The target was craniofacial development protein 2-like from Sitophilus oryzae.

Target sequence: MIHARKRITAWEKKCILRFATWNIKSFNNKDQETLKELKDNKVDICALQETKKKGKGQLQYDDYLVIYSGVEKQTRAKEGVAIAVARKYQSNIRDCSYVSSRILVVRMETEDQKLNIVSVYSPEDNKPKQERESFYDQLQNTIRSLPSDQQILIKYNMH

Starting minibinder sequence: MSAQDMLLAFLRALDDGEDPEEVADELSPDARLIKTKGGVEVLFPDPNSPTRIYAFVSLDDDD

All structures and changes in binding described here were computed rather than measured.

## Candidate 1: L7I and F56I

With L7I and F56I, the binder was predicted to grip the target less well. L7, in the binder's first helix, had rested against target I154, whereas I7 only grazed I152. In the third strand, F56 had packed against target T21 and K155; I56 met L153 instead, and its backbone pairing slid from I154 and Y156 to I152 and I154. The pose shifted, and binder R12 lost its salt bridge to target E133. Either substitution could have been responsible, and neither was kept.

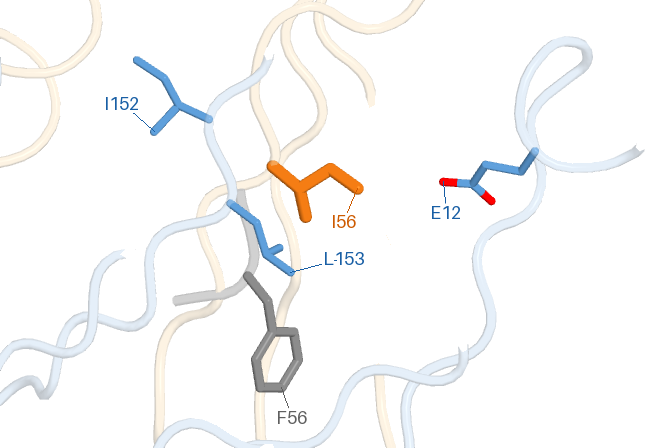
F56I near target E12, I152 and L153, with the old binder laid onto the new pose, the old side chain in gray, the new one in orange and target residues in blue. Here and below, any dashes link polar atoms that lie close in one sampled model; the text counts only contacts that most of the models share.

## Candidate 2: D60T

Under D60T, the predicted interaction with the target was essentially unaffected. This loop position went from marginal contact to packing against target H3 and K155, with hydrogen bonds to K155 and the M158 backbone. However, the pose shifted and the binder's helix lost contacts with target I154 and L139, so gains and losses may have cancelled. The starting design remained the running best.

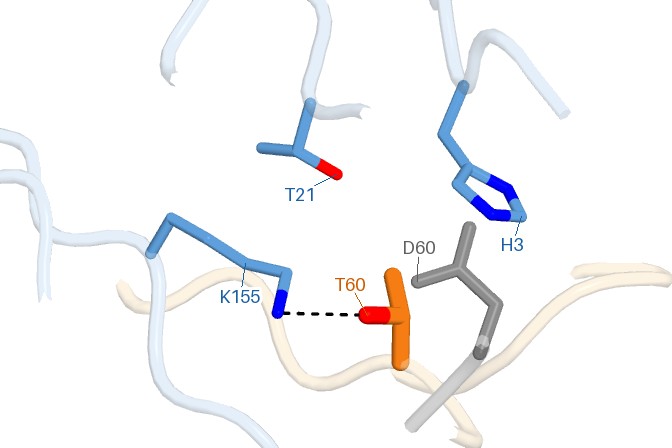
D60T near target H3, T21 and K155, with the old binder laid onto the new pose.

## Candidate 3: E41M

The net prediction for E41M was poorer binding. E41, in the binder's second strand, had formed a salt bridge with target R5, while the uncharged methionine merely lay against K6. Removing an acid from beside this basic stretch of the target was a plausible cause, and the substitution was discarded.

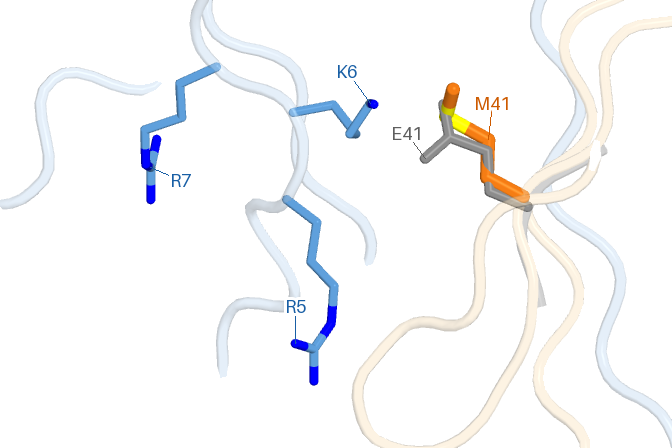
E41M with target R5, K6 and R7.

## Candidate 4: Q4K

When Q4K was introduced, predicted affinity for the target rose. Q4, near the start of the binder's helix, had packed against target I143 and I152. Lysine kept the I143 contact and added hydrogen bonds to the backbone of I143 and L146, where a target helix gives way to a loop. Carbonyls left exposed at the end of a helix are good partners for a positive amino group, which probably explained the gain. This candidate became the running best.

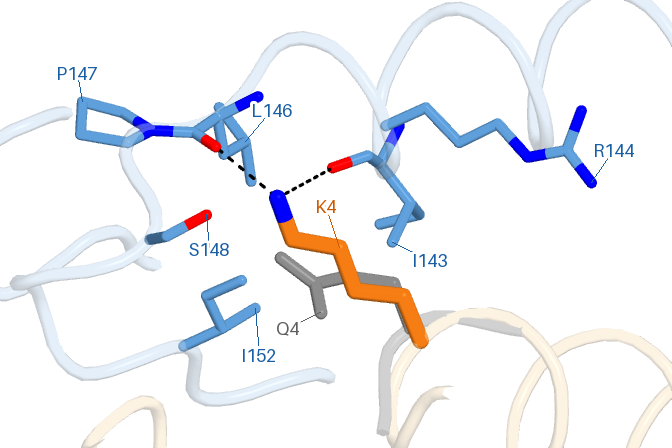
Q4K with target I143, R144, L146, P147, S148 and I152.

## Candidate 5: L11A and R52E

L11A with R52E gave a worse predicted binder and was set aside. At helix position 11, alanine still touched target Y156, and at strand position 52, glutamate preserved the backbone pairing with I152. The smaller hydrophobic surface or the reversed charge might have mattered, but the persisting contacts did not distinguish between them.

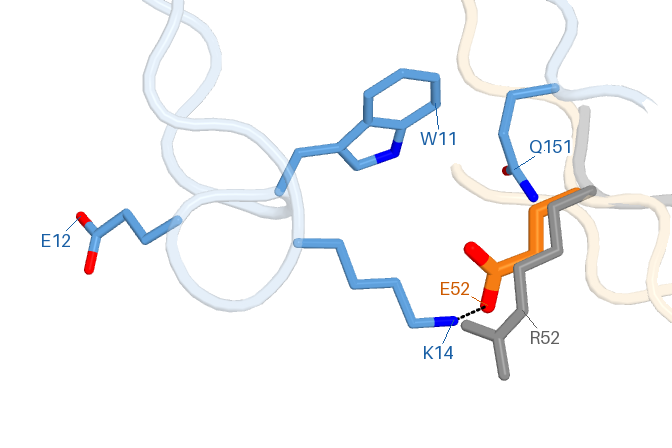
R52E with target W11, E12, K14 and Q151.

## Candidate 6: D62Q

Against the target, the D62Q variant was predicted to perform on par with the running best. D62, in the binder's tail, had no stable partner, and glutamine only brushed target H3. Although binder D60 gained a hydrogen bond to target N23, the tail's end appeared to contribute little. D62 was retained.

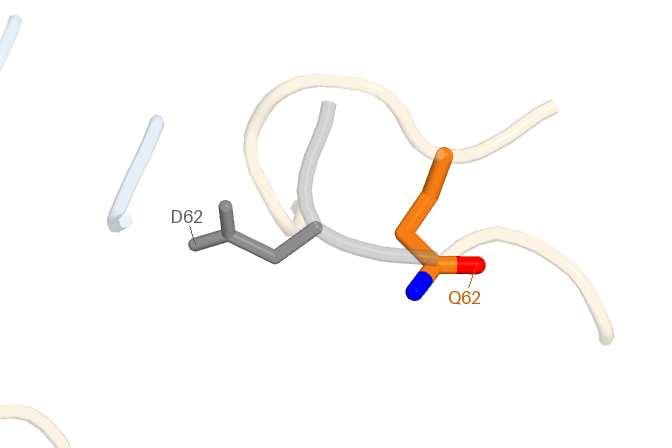
D62Q, with the old binder laid onto the new pose and no target residue close enough to be drawn.

## Candidate 7: R12F

With R12F, the binder's modelled grip on the target weakened. From the binder's helix, R12 had formed a salt bridge with target E133 while lying against Y136. Phenylalanine could not pair with the acid and made only glancing contact with Y136 and Q140. It thus seemed to sacrifice both roles of the arginine, and was not adopted.

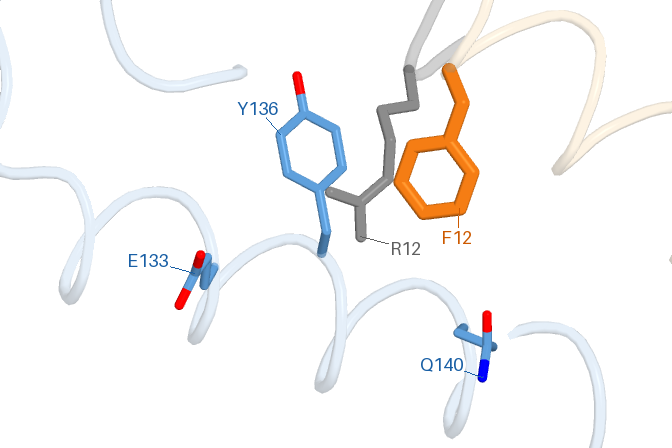
R12F with target E133, Y136 and Q140.

## Candidate 8: E41A

Under E41A, interaction with the target was predicted to be disfavoured. In the running best, E41 bridged to target R5 and R7, whereas alanine had no lasting target contact. Together with E41M, this suggested that the basic patch preferred an acidic neighbour to a nonpolar one of either size. E41 stayed in place.

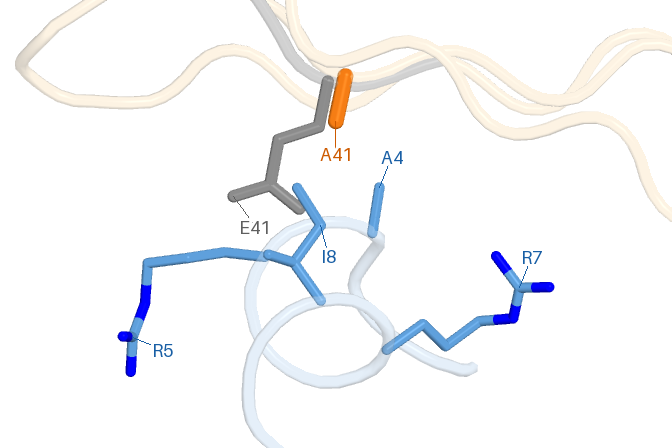
E41A with target A4, R5, R7 and I8.

## Candidate 9: L11V and S49K

For L11V combined with S49K, the computed result was poorer binding, and both were dropped. Valine still packed against target Y156, and loop position 49 remained barely within reach of S148. Binder S58 lost a hydrogen bond to target N157. Both candidates that shortened L11 had fared worse, hinting that its bulk was useful, but each carried a second substitution that could have been the cause.

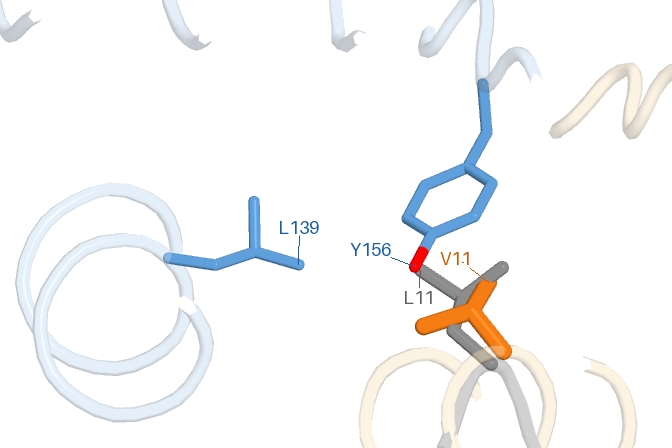
L11V with target L139 and Y156.

## Candidate 10: I53N

When I53N was placed in the binder, predicted affinity fell sharply. I53, in the third strand, had packed against target I152. With asparagine, the binder adopted a different pose, in which this position paired with the backbone of target I16. A polar amide was probably ill suited to the original hydrophobic contact, and the candidate was discarded.

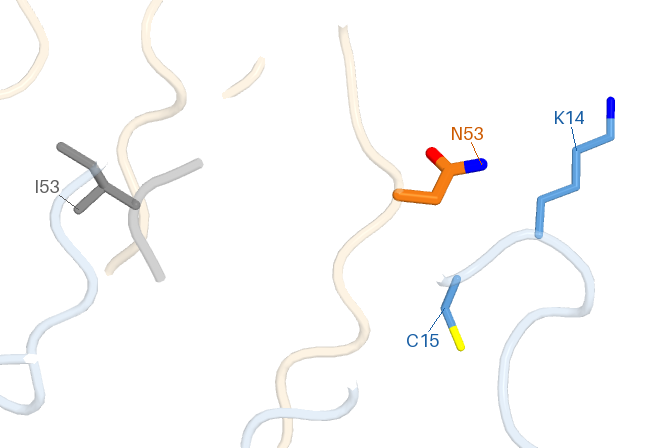
I53N near target K14 and C15, with the old binder laid onto the new pose.

## Candidate 11: D15H

D15H produced no clear change in predicted binding and was not carried forward. D15, in the binder's helix, had hydrogen-bonded to target Y136 and Y156. Histidine kept both bonds, added one to D125, and traded packing on Y156 for M158. Hydrogen bonding here therefore seemed more important than negative charge. Elsewhere, the bond from binder K4 to target I143 and the salt bridge from binder D16 to target R132 disappeared, so those losses alone did not imply a weaker design.

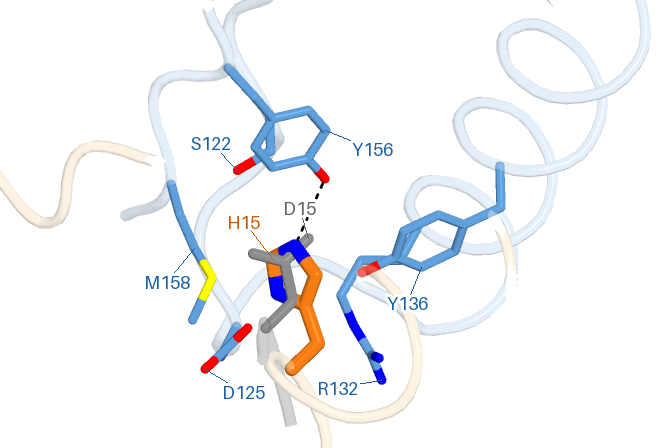
D15H with target D125, R132, Y136, Y156 and M158.

## Candidate 12: R12V

The R12V variant was predicted to perform worse against the target than the running best. Valine abolished the salt bridge to target E133 and scarcely reached Y136. A small and a large hydrophobic residue had now both fallen short, supporting the inference that the site favoured the reach and charge of arginine, which was retained.

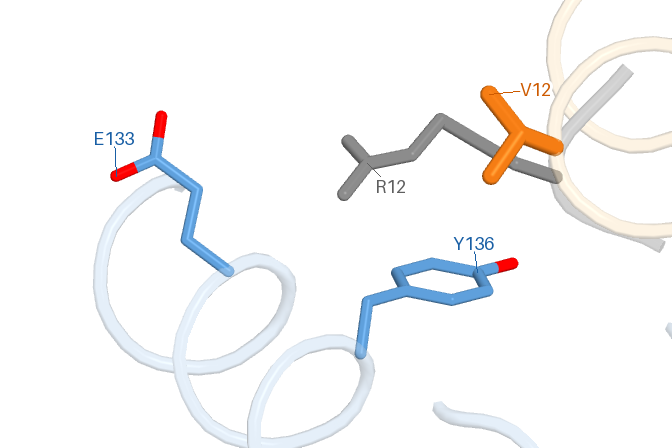
R12V with target E133 and Y136.

## Candidate 13: I53L

With I53L, the binder was expected to grip the target about as well as before. Leucine packed against target I152 just as isoleucine had. Set beside I53N, this suggested that the strand position required hydrophobic character but tolerated different branching. The running best was unchanged.

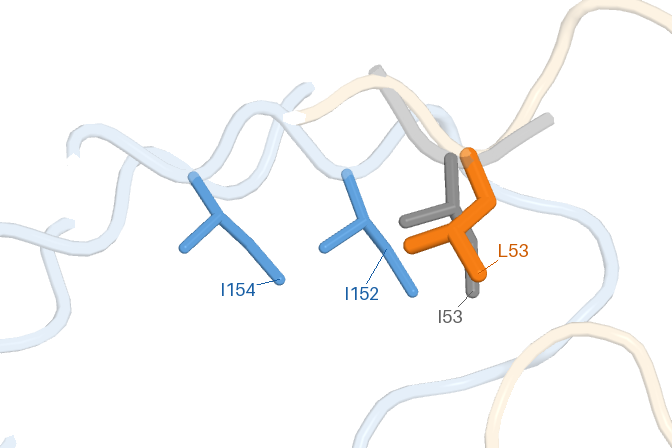
I53L with target I152 and I154.

## Candidate 14: V57A

Under V57A, the modelled interaction was strongly disfavoured. V57, in the binder's third strand, had packed against target Y156 and M158, whereas alanine reached only M158. Neighbouring binder S58 also lost its hydrogen bond to target N157. Valine likely both filled the space beside the tyrosine and, being β-branched, supported the strand conformation. It was kept.

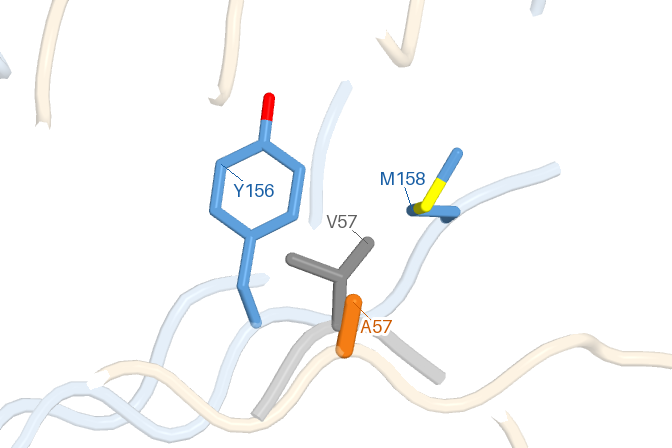
V57A with target Y156 and M158.

## Candidate 15: E41D and T51Q

The net prediction for E41D with T51Q was improved binding. In the loop before the binder's third strand, T51 had hydrogen-bonded to the backbone of target S148. The longer glutamine still packed against S148 but bonded to the backbone of P147 and Q150. D41 kept a negative charge, yet gave up the salt bridges to target R5 and R7 and rested against W11, so those bridges were dispensable in this setting.

The pose shifted, bringing binder K4 into a hydrogen bond with target S148 and binder L7 against I143. Closer engagement of the target's loop may have produced the gain, although neither substitution was tested alone. Both joined Q4K in the new running best.

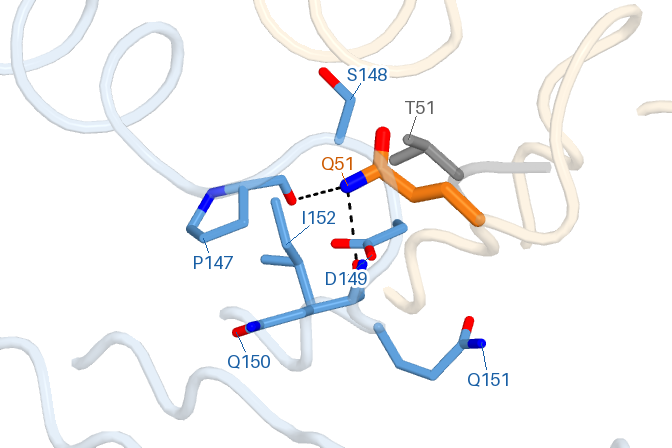
T51Q with target P147, S148, Q150 and Q151.

## Candidate 16: D15E and L59F

When D15E and L59F were introduced together, predicted affinity held steady. E15 kept a hydrogen bond to target Y156 but lost the one to Y136, and its longer side chain brought negative charge close to D125. In the loop after the third strand, F59 packed against target M158 as leucine had. The pair offered no evident advantage and was not kept.

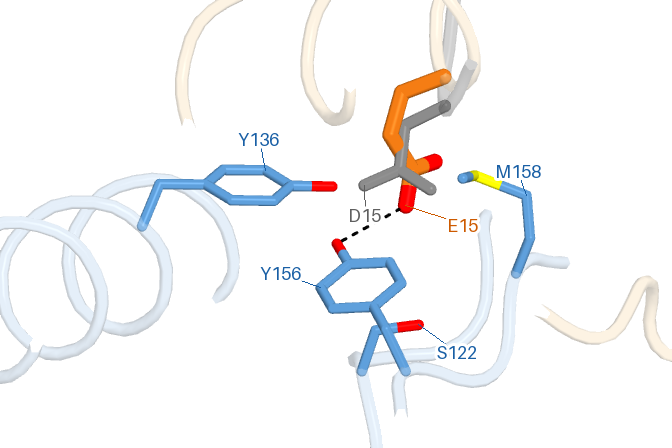
D15E with target S122, Y136, Y156 and M158.

## Candidate 17: L14R and Q51N

L14R with Q51N gave a far worse predicted binder and was discarded. Helix residue L14 had packed against target M158, and Q51 had bonded to the backbone of the target's loop. The variant could not be placed reliably on the target, leaving no new contacts to interpret. A charge at a hydrophobic contact and a shortened amide side chain were both possible causes.

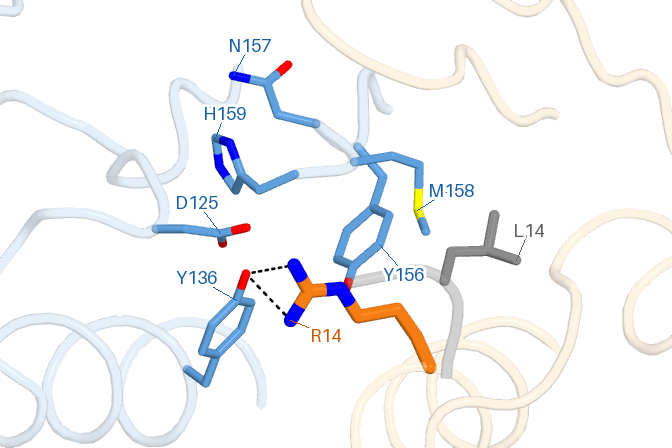
L14R with target D125, Y136, Y156 and M158.

## Candidate 18: V57D

Against the target, the V57D variant was predicted to perform far worse than the running best. Packing against target Y156 and M158 gave way to a different pose, with D57 forming a salt bridge to R18 and backbone bonds to F19 and T21. These new contacts evidently did not compensate. As with V57A, the result pointed to a need for hydrophobic bulk, and valine was retained.

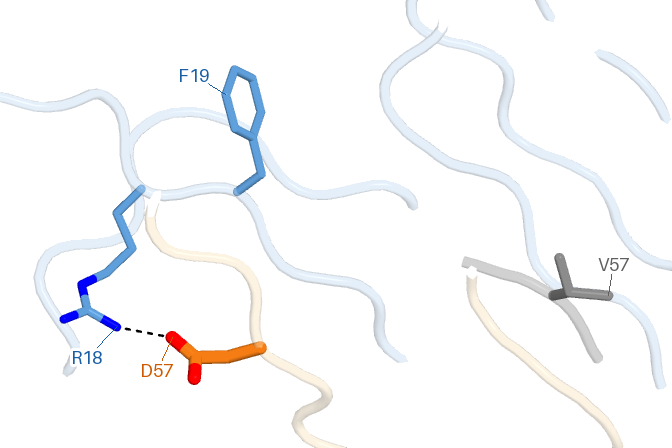
V57D near target R18 and F19, with the old binder laid onto the new pose.

## Candidate 19: L59F

With L59F alone, the binder's predicted grip was about the same. Phenylalanine preserved the packing against target M158, while binder D60 lost contact with target H159. The loop position appeared to accept either hydrophobic residue without benefiting from the larger one, and L59 was kept.

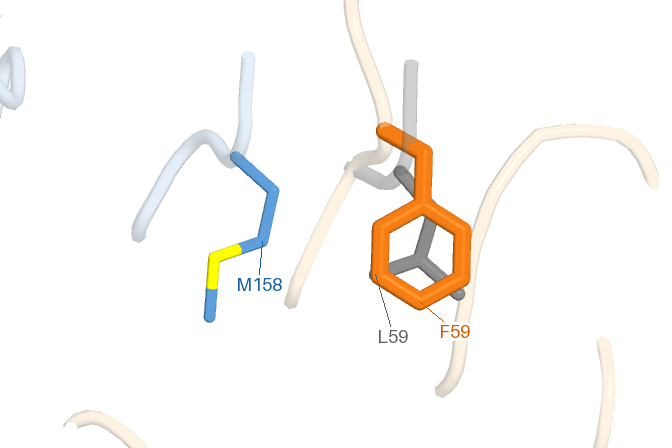
L59F with target M158.

## The resulting design

The best design was candidate 15, carrying Q4K, E41D and T51Q. Its interface was modelled with confidence, and it was predicted to bind far better than the starting design.

Final sequence: MSAKDMLLAFLRALDDGEDPEEVADELSPDARLIKTKGGVDVLFPDPNSPQRIYAFVSLDDDD

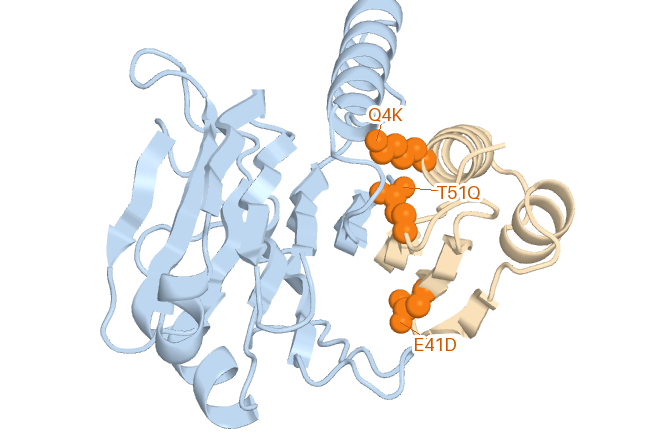
The final complex, with the target in pale blue, the binder in pale orange and side chains that differ from the start as orange spheres.

The predictions favoured a binder whose third strand paired with the target backbone at I152, I154, Y156 and M158, with hydrophobic side chains alongside. Isoleucine or leucine suited binder position 53 against target I152, and valine suited position 57 against Y156 and M158. Asparagine at 53, and alanine or aspartate at 57, were the clearest substitutions to avoid. Binder L7, L8, L11 and L14 extended this hydrophobic surface from the helix and F56 from the strand, although none was varied alone.

Around that core, the predictions favoured lysine at binder position 4, facing backbone carbonyls at the end of the target helix, and arginine rather than a hydrophobic residue at 12, facing E133 and Y136. Position 15 accepted aspartate or histidine as a hydrogen-bonding partner for the target's tyrosines. Position 41 did better with an acid than with alanine or methionine, and aspartate there was favoured in combination with glutamine at 51, which reached the target backbone at P147 and Q150. The substitutions tried at binder positions 59, 60 and 62 made little difference to predicted binding.